The surface covered by this nanobody consisted mainly of a helix and the extended loop preceding it, where exposed hydrophobic side chains lay among polar and acidic ones. The target was methylated-DNA--[protein]-cysteine S-methyltransferase from Murdochiella.

Target sequence: MKTNQRDSISAYTIIERFYPSPLGLLRMTFDENALLGLSFDEPFPDALPTDNLISSGHSMEEHFSEKCSLSPKSSLYDMVRSQPEPPMFQETKRWLDLYFSGQQPDFIPSFRVTSTPFRHLVYDILLNIPYGQTKTYGDIAHELAKFLHRPTMSAQAVGNAVAHNPILLLIPCHRVVGAKGALTGYAGGLKRKARLLAWERRWKER

Starting nanobody sequence: EVQLVESGGGVVQPGGSLRLSCVASRIDFLIPLMAWYRQTPGNQRDWLATINVLGNTKYADSVKGRFTVSRDNAKNTVYLQMNSLRPEDTALYYCRDQLGGYWGQGTLVTVSS

The two are predicted to dock like this:
């Protein structure tokens, strides 16, 4: 019987790639076996040329692509550039292409999150929030309390776990809001959170 | 370390059914999010389904209506019920701890007449 092996952690090179999105440049990190991180590379610029997510994506993508050209001074960067694209990059890029085209992709890229069991439970709940819908921190705390057979759970502890999500979009922490829909925080910034929520509601209604 | 062992693979005719199992062992906790994948030779592993600790499920469009994932938390086991099997379902089937990144070794399903 062959023993199971966890997706690589110590034996593999961490690879970094960038994806130009309508909301700014996304930084992707992975190894040969899993997506490890997905985050916005820089603060959301106040002066982007246009707020229209659908019609303006081409010009913003071109702008960020130019900014994110491969650096000629990085030997690791050059070496990664000369390799075939990792399968995880292709899978994640396809997911992002579909997401930003207005679809909930019908597949889930292979990802890995090194975190506590509590945070894994929180992320599982996040992954189950439907496209175009939201939950409050209190809703999530209540669900966890019921599952764990506890009278209550801290909404602040849930908020801490949500804030540490390493894989934005795919683990949809932007779908978690405060009471009455308050946009209380987002690792990509509140402007991006608002746009993501509006984007998903727009396409869900179709 | 988590150990995942798939079983239940075999040879079946088109239109037939199989039920796969994945047992998780060597851990003190339930794995919150379990997934099923399959792989054909020369291709990447394709995601098929997930089931969370509360029993909520998601499916790839290619298997919706034919495959059903379920779990028995007392046994730390997940199942994949595969109905209306087609030759294109021939693959090596894996379960995965989706958040933790652990894979099973796979169980082979062959659909042919």
């Amino acid at each position: 019987m062959k023993t199971n092996q966890r997706d690589s952690i110590s034996a593999y090179t961490i690879i970094e790639r960038f994806y130009p999105s309508p909301l700014g440049l996304l930084r992707m990190t992975f190894d040969e076996n899993a997506l490890l991180g997905l985050s916005f590379d820089e603060p959301f610029p106040d002066a982007l040329p246009t707020d229209n997510l659908i019609s303006s994506g081409h010009s913003m993508e071109e702008h960020f692509s130019e900014k994110c050209s491969l650096s000629p001074k990085s030997s690791l960067y050059d070496m990664v550039r000369s390799q075939p694209e990792p399968p995880m990059f292709q899978e994640t890029k396809r997911w992002l292409d579909l997401y930003f085209s207005g679809q909930q992709p019908d597949f889930i890229p292979s990802f890995r999150v090194t975190s506590t069991p509590f945070r894994h439970l929180v992320y599982d709940i996040l992954l189950n929030i439907p496209y175009g819908q939201t939950k409050t921190y209190g809703d999530i705390a209540h669900e966890l309390a019921k599952f764990l057979h506890r009278p209550t759970m801290s909404a602040q502890a849930v908020g801490n776990a949500v804030a540490h999500n390493p894989i934005l979009l795919l683990i949809p922490c932007h779908r978690v809001v405060g009471a009455k829909g308050a946009l209380t925080g987002y690792a990509g910034g509140l402007k991006r959170k608002a746009r993501l929520l509006a984007w998903e509601r727009r396409w869900k209604e179709r | 370390e988590v150990q995942l062992v798939e079983s239940g693979g075999g040879v079946v005719q088109p239109g037939g059914s199989l039920r796969l199992s994945c047992v998780a062992s060597r851990i003190d906790f339930l794995i919150p999010l379990m997934a099923w994948y399959r792989q054909t030779p020369g291709n990447q592993r394709d995601w098929l389904a997930t089931i969370n600790v509360l029993g909520n499920t998601k499916y790839a469009d290619s298997v919706k209506g034919r495959f059903t994932v379920s779990r028995d938390n007392a046994k730390n086991t997940v199942y994949l019920q595969m109905n209306s099997l087609r030759p294109e379902d021939t693959a090596l089937y894996y379960c995965r701890d989706q958040l933790g990144g652990y894979w099973g070794q796979g169980t082979l399903v062959t659909v042919s007449s």

Residues are numbered sequentially along each chain, without an antibody numbering scheme. All structures, and the effect of every mutation on binding, were computed rather than measured. In the starting design, which was the first running best, the binder's CDR1 and CDR2 loops faced the helix around target Asp124. CDR3 ran alongside target Phe111 and Val113 and also reached the target's N-terminal segment.

In the presence of L33I+Y102F, predicted binding appeared greatly diminished. Binder Leu33 had only grazed target Asp124 and Leu127, while binder Tyr102 had packed against and hydrogen-bonded to target Arg6. Isoleucine branches closer to the backbone, and phenylalanine lacks the hydroxyl, but the variant could not be placed reliably and the cause remained unclear.

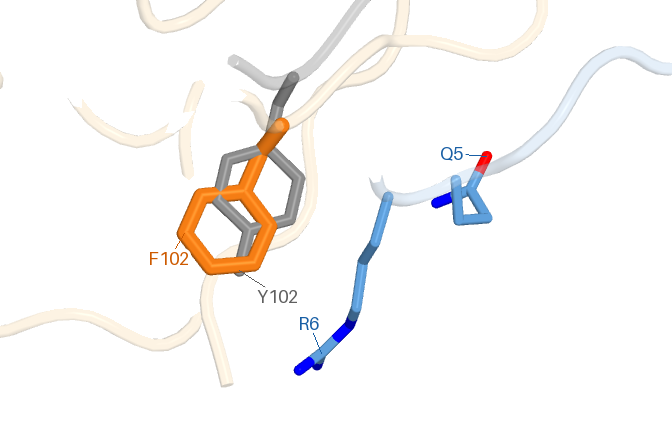
Y102F is shown near target Gln5 and Arg6, with the old side chain gray, the new one orange and target residues blue. In every panel, a dashed line is a polar contact in that particular model; a bond that most other predictions lack is treated as absent in the text.

Carrying N52L+G101D, the binder formed a weaker predicted interaction than the running best. Binder Asn52 had hydrogen-bonded to target Asp124, and binder Gly101 had shared a backbone hydrogen bond with target Asp7. Leucine has no polar group, and an aspartate might repel Asp7, but without a dependable pose neither explanation could be checked.

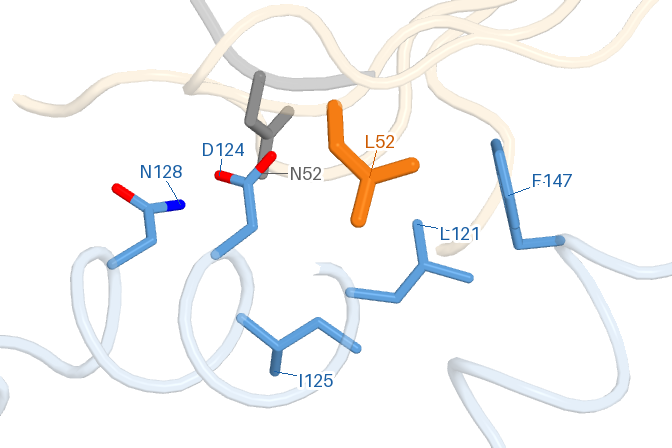
N52L is shown with target Leu121, Asp124, Ile125, Asn128 and Phe147.

Introducing Q98W was predicted to lower binding. Binder Gln98 in CDR3 had rested on target Phe111, and tryptophan reached target Ile108 as well. Elsewhere, however, binder Asn52 lost its hydrogen bond to target Asp124 and binder Gln44 left target Pro87. The larger ring may have shifted the binder at a cost that outweighed its added packing.

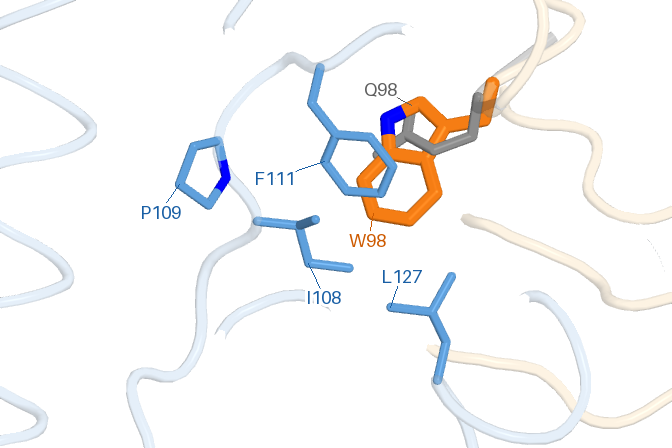
Q98W is shown with target Ile108, Pro109, Phe111 and Leu127.

With Y59S present, modelled binding appeared essentially unaffected. Binder Tyr59 in CDR2 had only brushed target Asp106, and serine made no lasting contact, suggesting a peripheral position. The hydrogen bond from binder Asn52 to target Asp124 disappeared here too, so its loss alone probably did not explain the previous result. The starting design was retained.

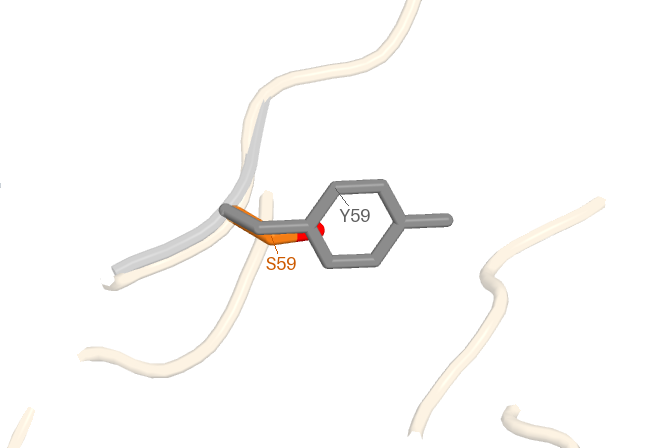
Y59S is shown with no target residue close enough to be drawn.

Carrying L99F+Y102S, the binder formed a stronger predicted interaction and became the running best. Binder Leu99 in CDR3 had packed against target Phe111 and His120. Phenylalanine kept those contacts and the backbone hydrogen bond to target Val113, while extending its packing to Val113, Tyr123, Asp124 and Leu127. Binder Ser102 gave up the tyrosine's contacts with target Arg6. Better filling of the space between loop and helix plausibly outweighed that loss, although the mutations were not separated.

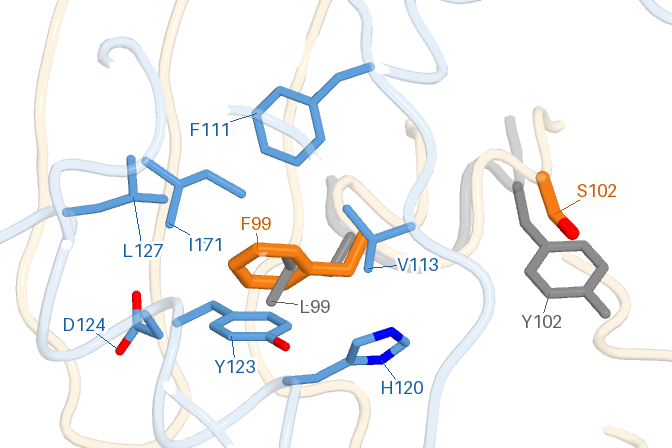
L99F+Y102S is shown with target residues including Phe111, Val113, His120 and Tyr123.

Introducing N52F raised predicted binding further, and this mutation was also carried forward. In CDR2, binder Phe52 exchanged the asparagine's hydrogen bond to target Asp124 for packing across Asp124, Leu127 and Asn128, while the backbone of binder Val53 gained a hydrogen bond to Asp124. A flat ring apparently suited this helix face, covering it while the carboxylate still had a polar partner.

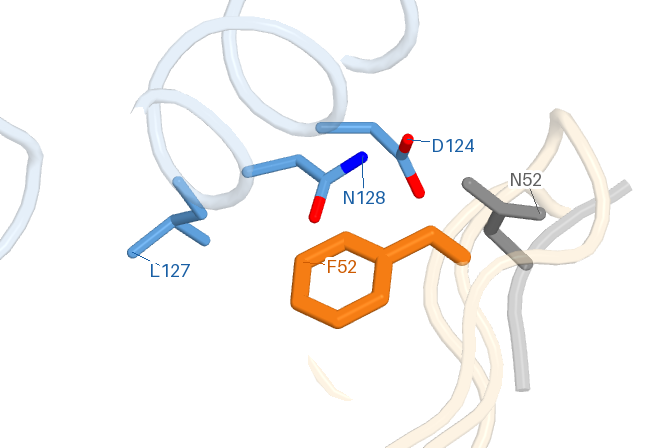
N52F is shown with target Asp124, Leu127 and Asn128.

In the presence of P32M+K58E, computed binding fell sharply. Binder Pro32 in CDR1 had nestled against target His120, Leu121 and Asp124, whereas binder Lys58 in CDR2 had scarcely reached target Leu127. No trustworthy pose emerged. A long, flexible side chain in place of proline might have disturbed the fit, but the charge reversal could also have been responsible.

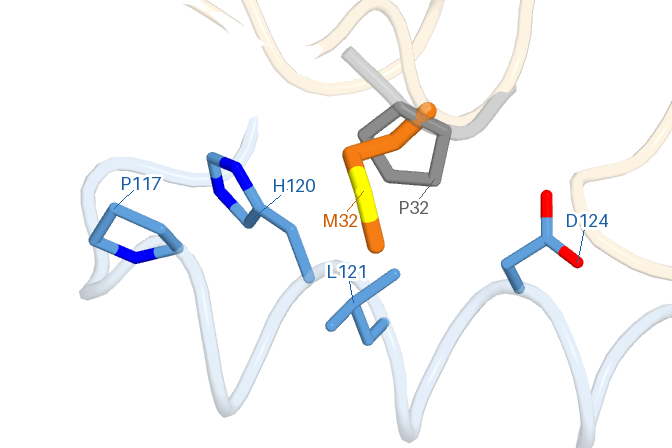
P32M is shown laid onto the earlier design's pose, beside target Pro117, His120, Leu121 and Asp124.

Carrying R96Y+F99H, the binder formed a far weaker predicted interaction than the running best. In CDR3, Tyr96 preserved the arginine's hydrogen bond to the backbone of target Phe111 and touched target Ser110. Binder His99 kept its backbone bond but no longer packed against target Val113, Asp124 or Leu127. The smaller, more polar ring probably filled this largely hydrophobic site poorly, though this variant alone could not apportion the loss.

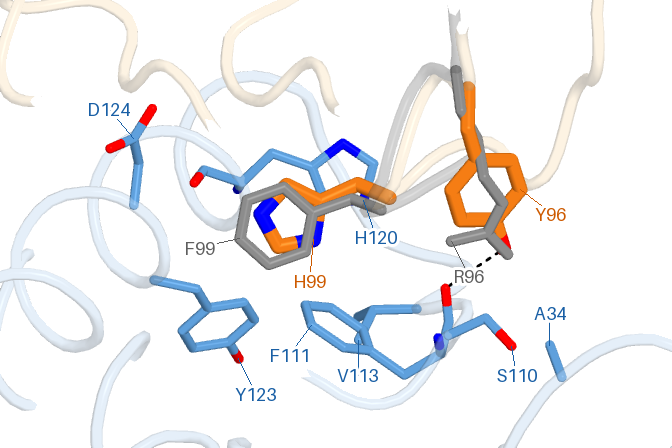
R96Y+F99H is shown with target residues including Ser110, Phe111, His120 and Tyr123.

Introducing L30G was predicted to leave binding roughly intact, and the mutation was not kept. Glycine removed the contact between binder Leu30 and target Phe147, and nearby binder Pro32 lost its packing on the helix. New contacts, including binder Leu33 with target Asp124 and binder Leu54 with target Ile125, may have compensated.

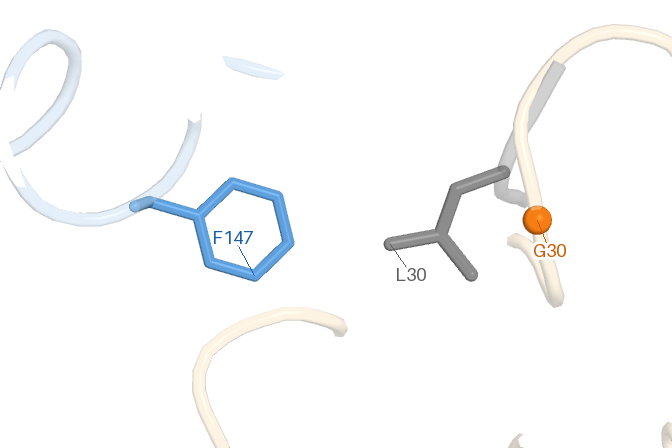
L30G is shown with target Phe147.

In the presence of F99D, predicted binding appeared severely diminished, and the binder had no well-defined placement. Binder Phe99 had been surrounded by target Phe111, Val113, His120, Tyr123, Asp124 and Leu127. Aspartate would remove the ring and bury a negative charge close to that of Asp124, a likely reason why this single mutation cost so much.

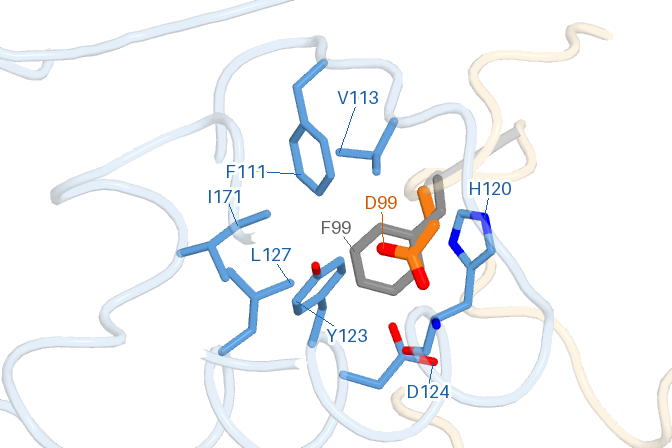
F99D is shown with target residues including Phe111, Tyr123, Asp124 and Leu127.

Carrying R96Y alone, the binder formed a weaker modelled interaction than the running best. The hydrogen bond to the backbone of target Phe111 survived, and binder Gln98 even gained bonds to the target loop, so the contacts did not explain the decline. The loss was smaller than with R96Y+F99H, implying that histidine had added a penalty of its own.

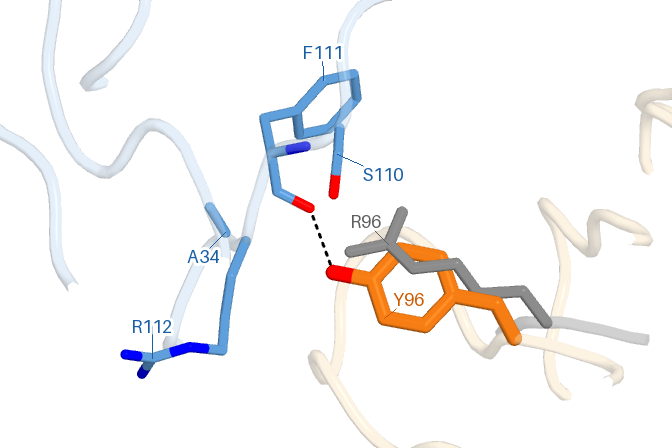
R96Y is shown with target Ala34, Ser110, Phe111 and Arg112.

Introducing F52N+V53K was predicted to lower binding. Binder Asn52 recovered its hydrogen bond to target Asp124 but surrendered the ring's packing on Leu127 and Asn128. Binder Lys53 still lay against target Leu121 and Phe147, although it lacked valine's packing and backbone bond with Asp124. Undoing the earlier gain at position 52 could account for the result, leaving lysine's effect uncertain.

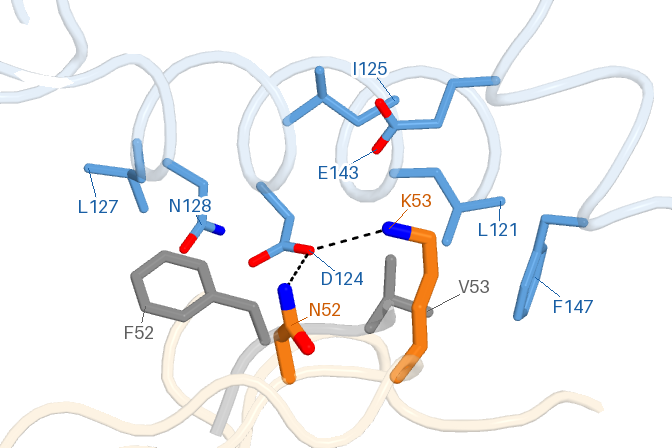
F52N+V53K is shown with target residues including Leu121, Asp124, Asn128 and Phe147.

With F29I+F52N present, computed binding appeared diminished. In CDR1, binder Ile29 touched target Pro117 as phenylalanine had, while binder Asn52 again traded broad coverage of the helix for a hydrogen bond to target Asp124. The reversion shared with the previous variant was the simplest explanation, though isoleucine may have contributed.

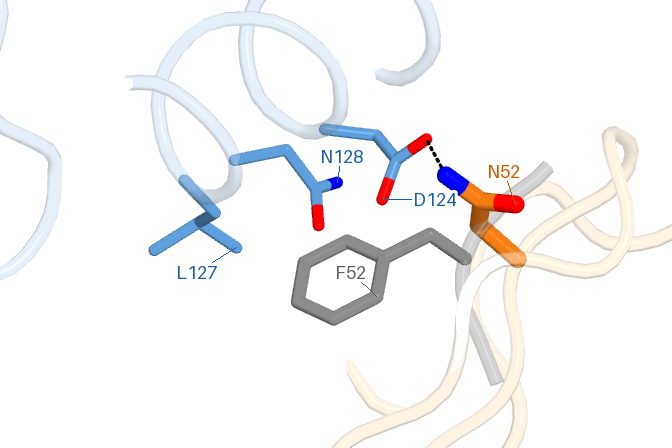
F52N is shown with target Asp124, Leu127 and Asn128.

Carrying F52Y+L54Q, the binder formed a predicted interaction that about matched the running best, which stayed unchanged. Binder Tyr52 retained the ring's packing and added a hydrogen bond to the backbone of target Leu127. Binder Gln54, like leucine, lay against target Phe147. Preserved aromatic packing probably explained the tolerance, and the extra bond brought no evident gain in this pair.

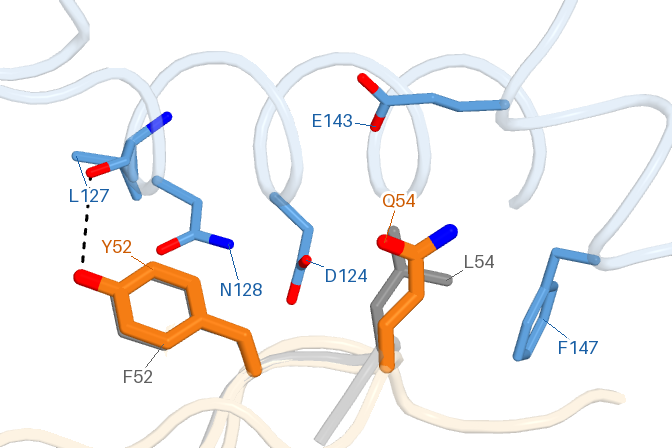
F52Y+L54Q is shown with target Asp124, Leu127, Asn128, Glu143 and Phe147.

Introducing L33N+N56D raised predicted binding and gave a new running best. Binder Leu33 in CDR1 had been touching target Phe111, whereas asparagine hydrogen-bonded to target Asp124. Binder Asp56 in CDR2 kept its predecessor's hydrogen bond to target Asn128 without the packing. Elsewhere, binder Trp47 gained contact with target Ile108, and binder Phe99 lost contact with target Leu127. A new donor for the Asp124 carboxylate may have helped, but neither mutation was tested alone.

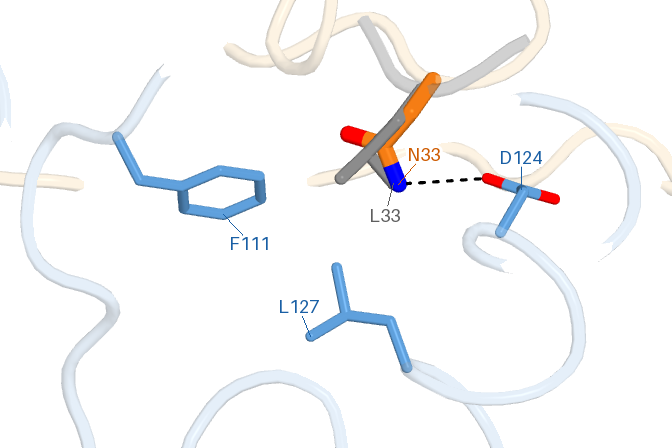
L33N is shown with target Phe111, Asp124 and Leu127.

In the presence of N33R+R96E, modelled binding appeared greatly diminished, and no reliable complex was obtained. Binder Asn33 had bonded to target Asp124, and binder Arg96 to the backbone of target Phe111. Arginine at position 33 may have been too bulky despite its complementary charge, while glutamate at 96 could not donate a side-chain hydrogen bond to a backbone carbonyl.

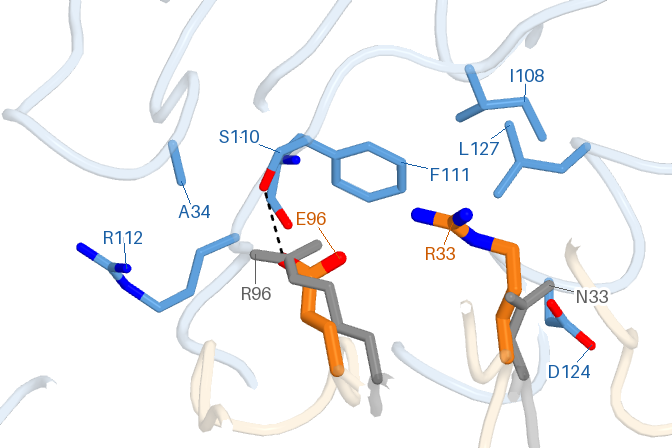
N33R+R96E is shown with target residues including Ser110, Phe111, Arg112 and Asp124.

Carrying P32T+F99Y, the binder formed a far weaker predicted interaction than the running best. Binder Thr32 lost proline's contacts with target His120, Leu121 and Asp124. Binder Tyr99 kept most of the ring's packing and hydrogen-bonded to target Asp124. An altered CDR1 shape or the cost of burying a hydroxyl may have outweighed the new bonding.

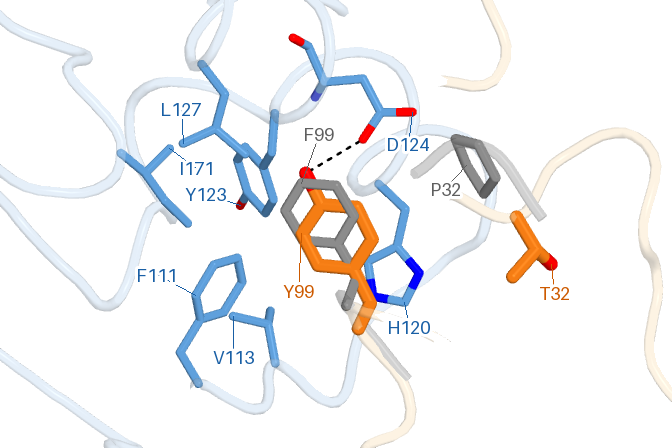
P32T+F99Y is shown with target residues including Phe111, His120, Tyr123 and Asp124.

Introducing F29M+F52L was predicted to lower binding steeply. Binder Met29 retained contact with target Pro117 but lost Leu121, and binder Leu52 retained target Asn128 but lost Asp124 and Leu127. Binder Pro32 also ceased packing on the helix. The aliphatic replacements seemingly covered this surface less well than the rings, although their separate costs were unknown.

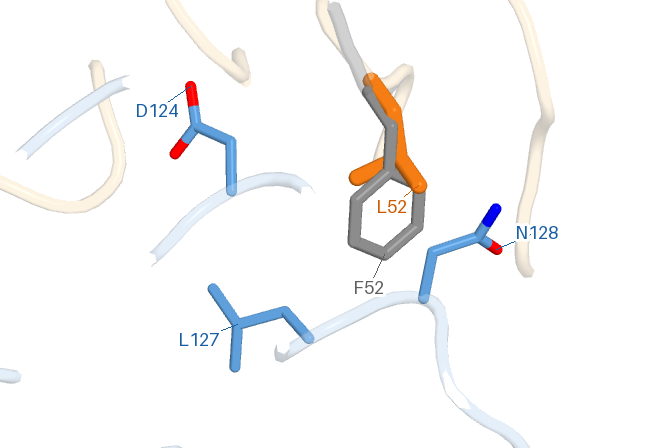
F52L is shown with target Asp124, Leu127 and Asn128.

The best design overall carried L33N+N52F+N56D+L99F+Y102S. Its predicted binding was far better than that of the starting design, and its interface was modelled with confidence.

Final nanobody sequence: EVQLVESGGGVVQPGGSLRLSCVASRIDFLIPNMAWYRQTPGNQRDWLATIFVLGDTKYADSVKGRFTVSRDNAKNTVYLQMNSLRPEDTALYYCRDQFGGSWGQGTLVTVSS

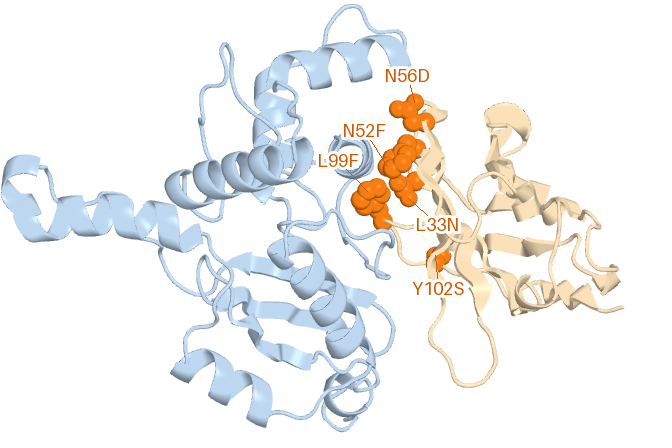
The whole final complex is shown with the target pale blue, the binder pale orange and side chains that differ from the start as orange spheres.

Taken together, the predictions favored aromatic side chains at binder positions 99 and 52. Phenylalanine at 99 fitted between target Phe111 and Val113 in the loop and His120 and Tyr123 in the helix, secured by a backbone hydrogen bond. Phenylalanine at 52 covered target Asp124, Leu127 and Asn128, and tyrosine appeared acceptable there. Around these rings, the favored binder supplied polar partners: its Asn33 and Val53 backbone for target Asp124, its Asp56 for target Asn128, and its Arg96 for the backbone of target Phe111. Binder Phe29, Pro32 and Val53 added hydrophobic packing around target Leu121, while binder positions 30, 54 and 59 tolerated the replacements tried.

The predictions disfavored aspartate or histidine at binder position 99, a return to asparagine at 52, and tyrosine in place of Arg96. Leucine at 52, tyrosine at 99, arginine at 33, glutamate at 96 and replacements of Pro32 also fared poorly, though only ever in pairs. The favored design thus combined broad nonpolar ring packing on the target helix with hydrogen bonds supplied by neighboring residues.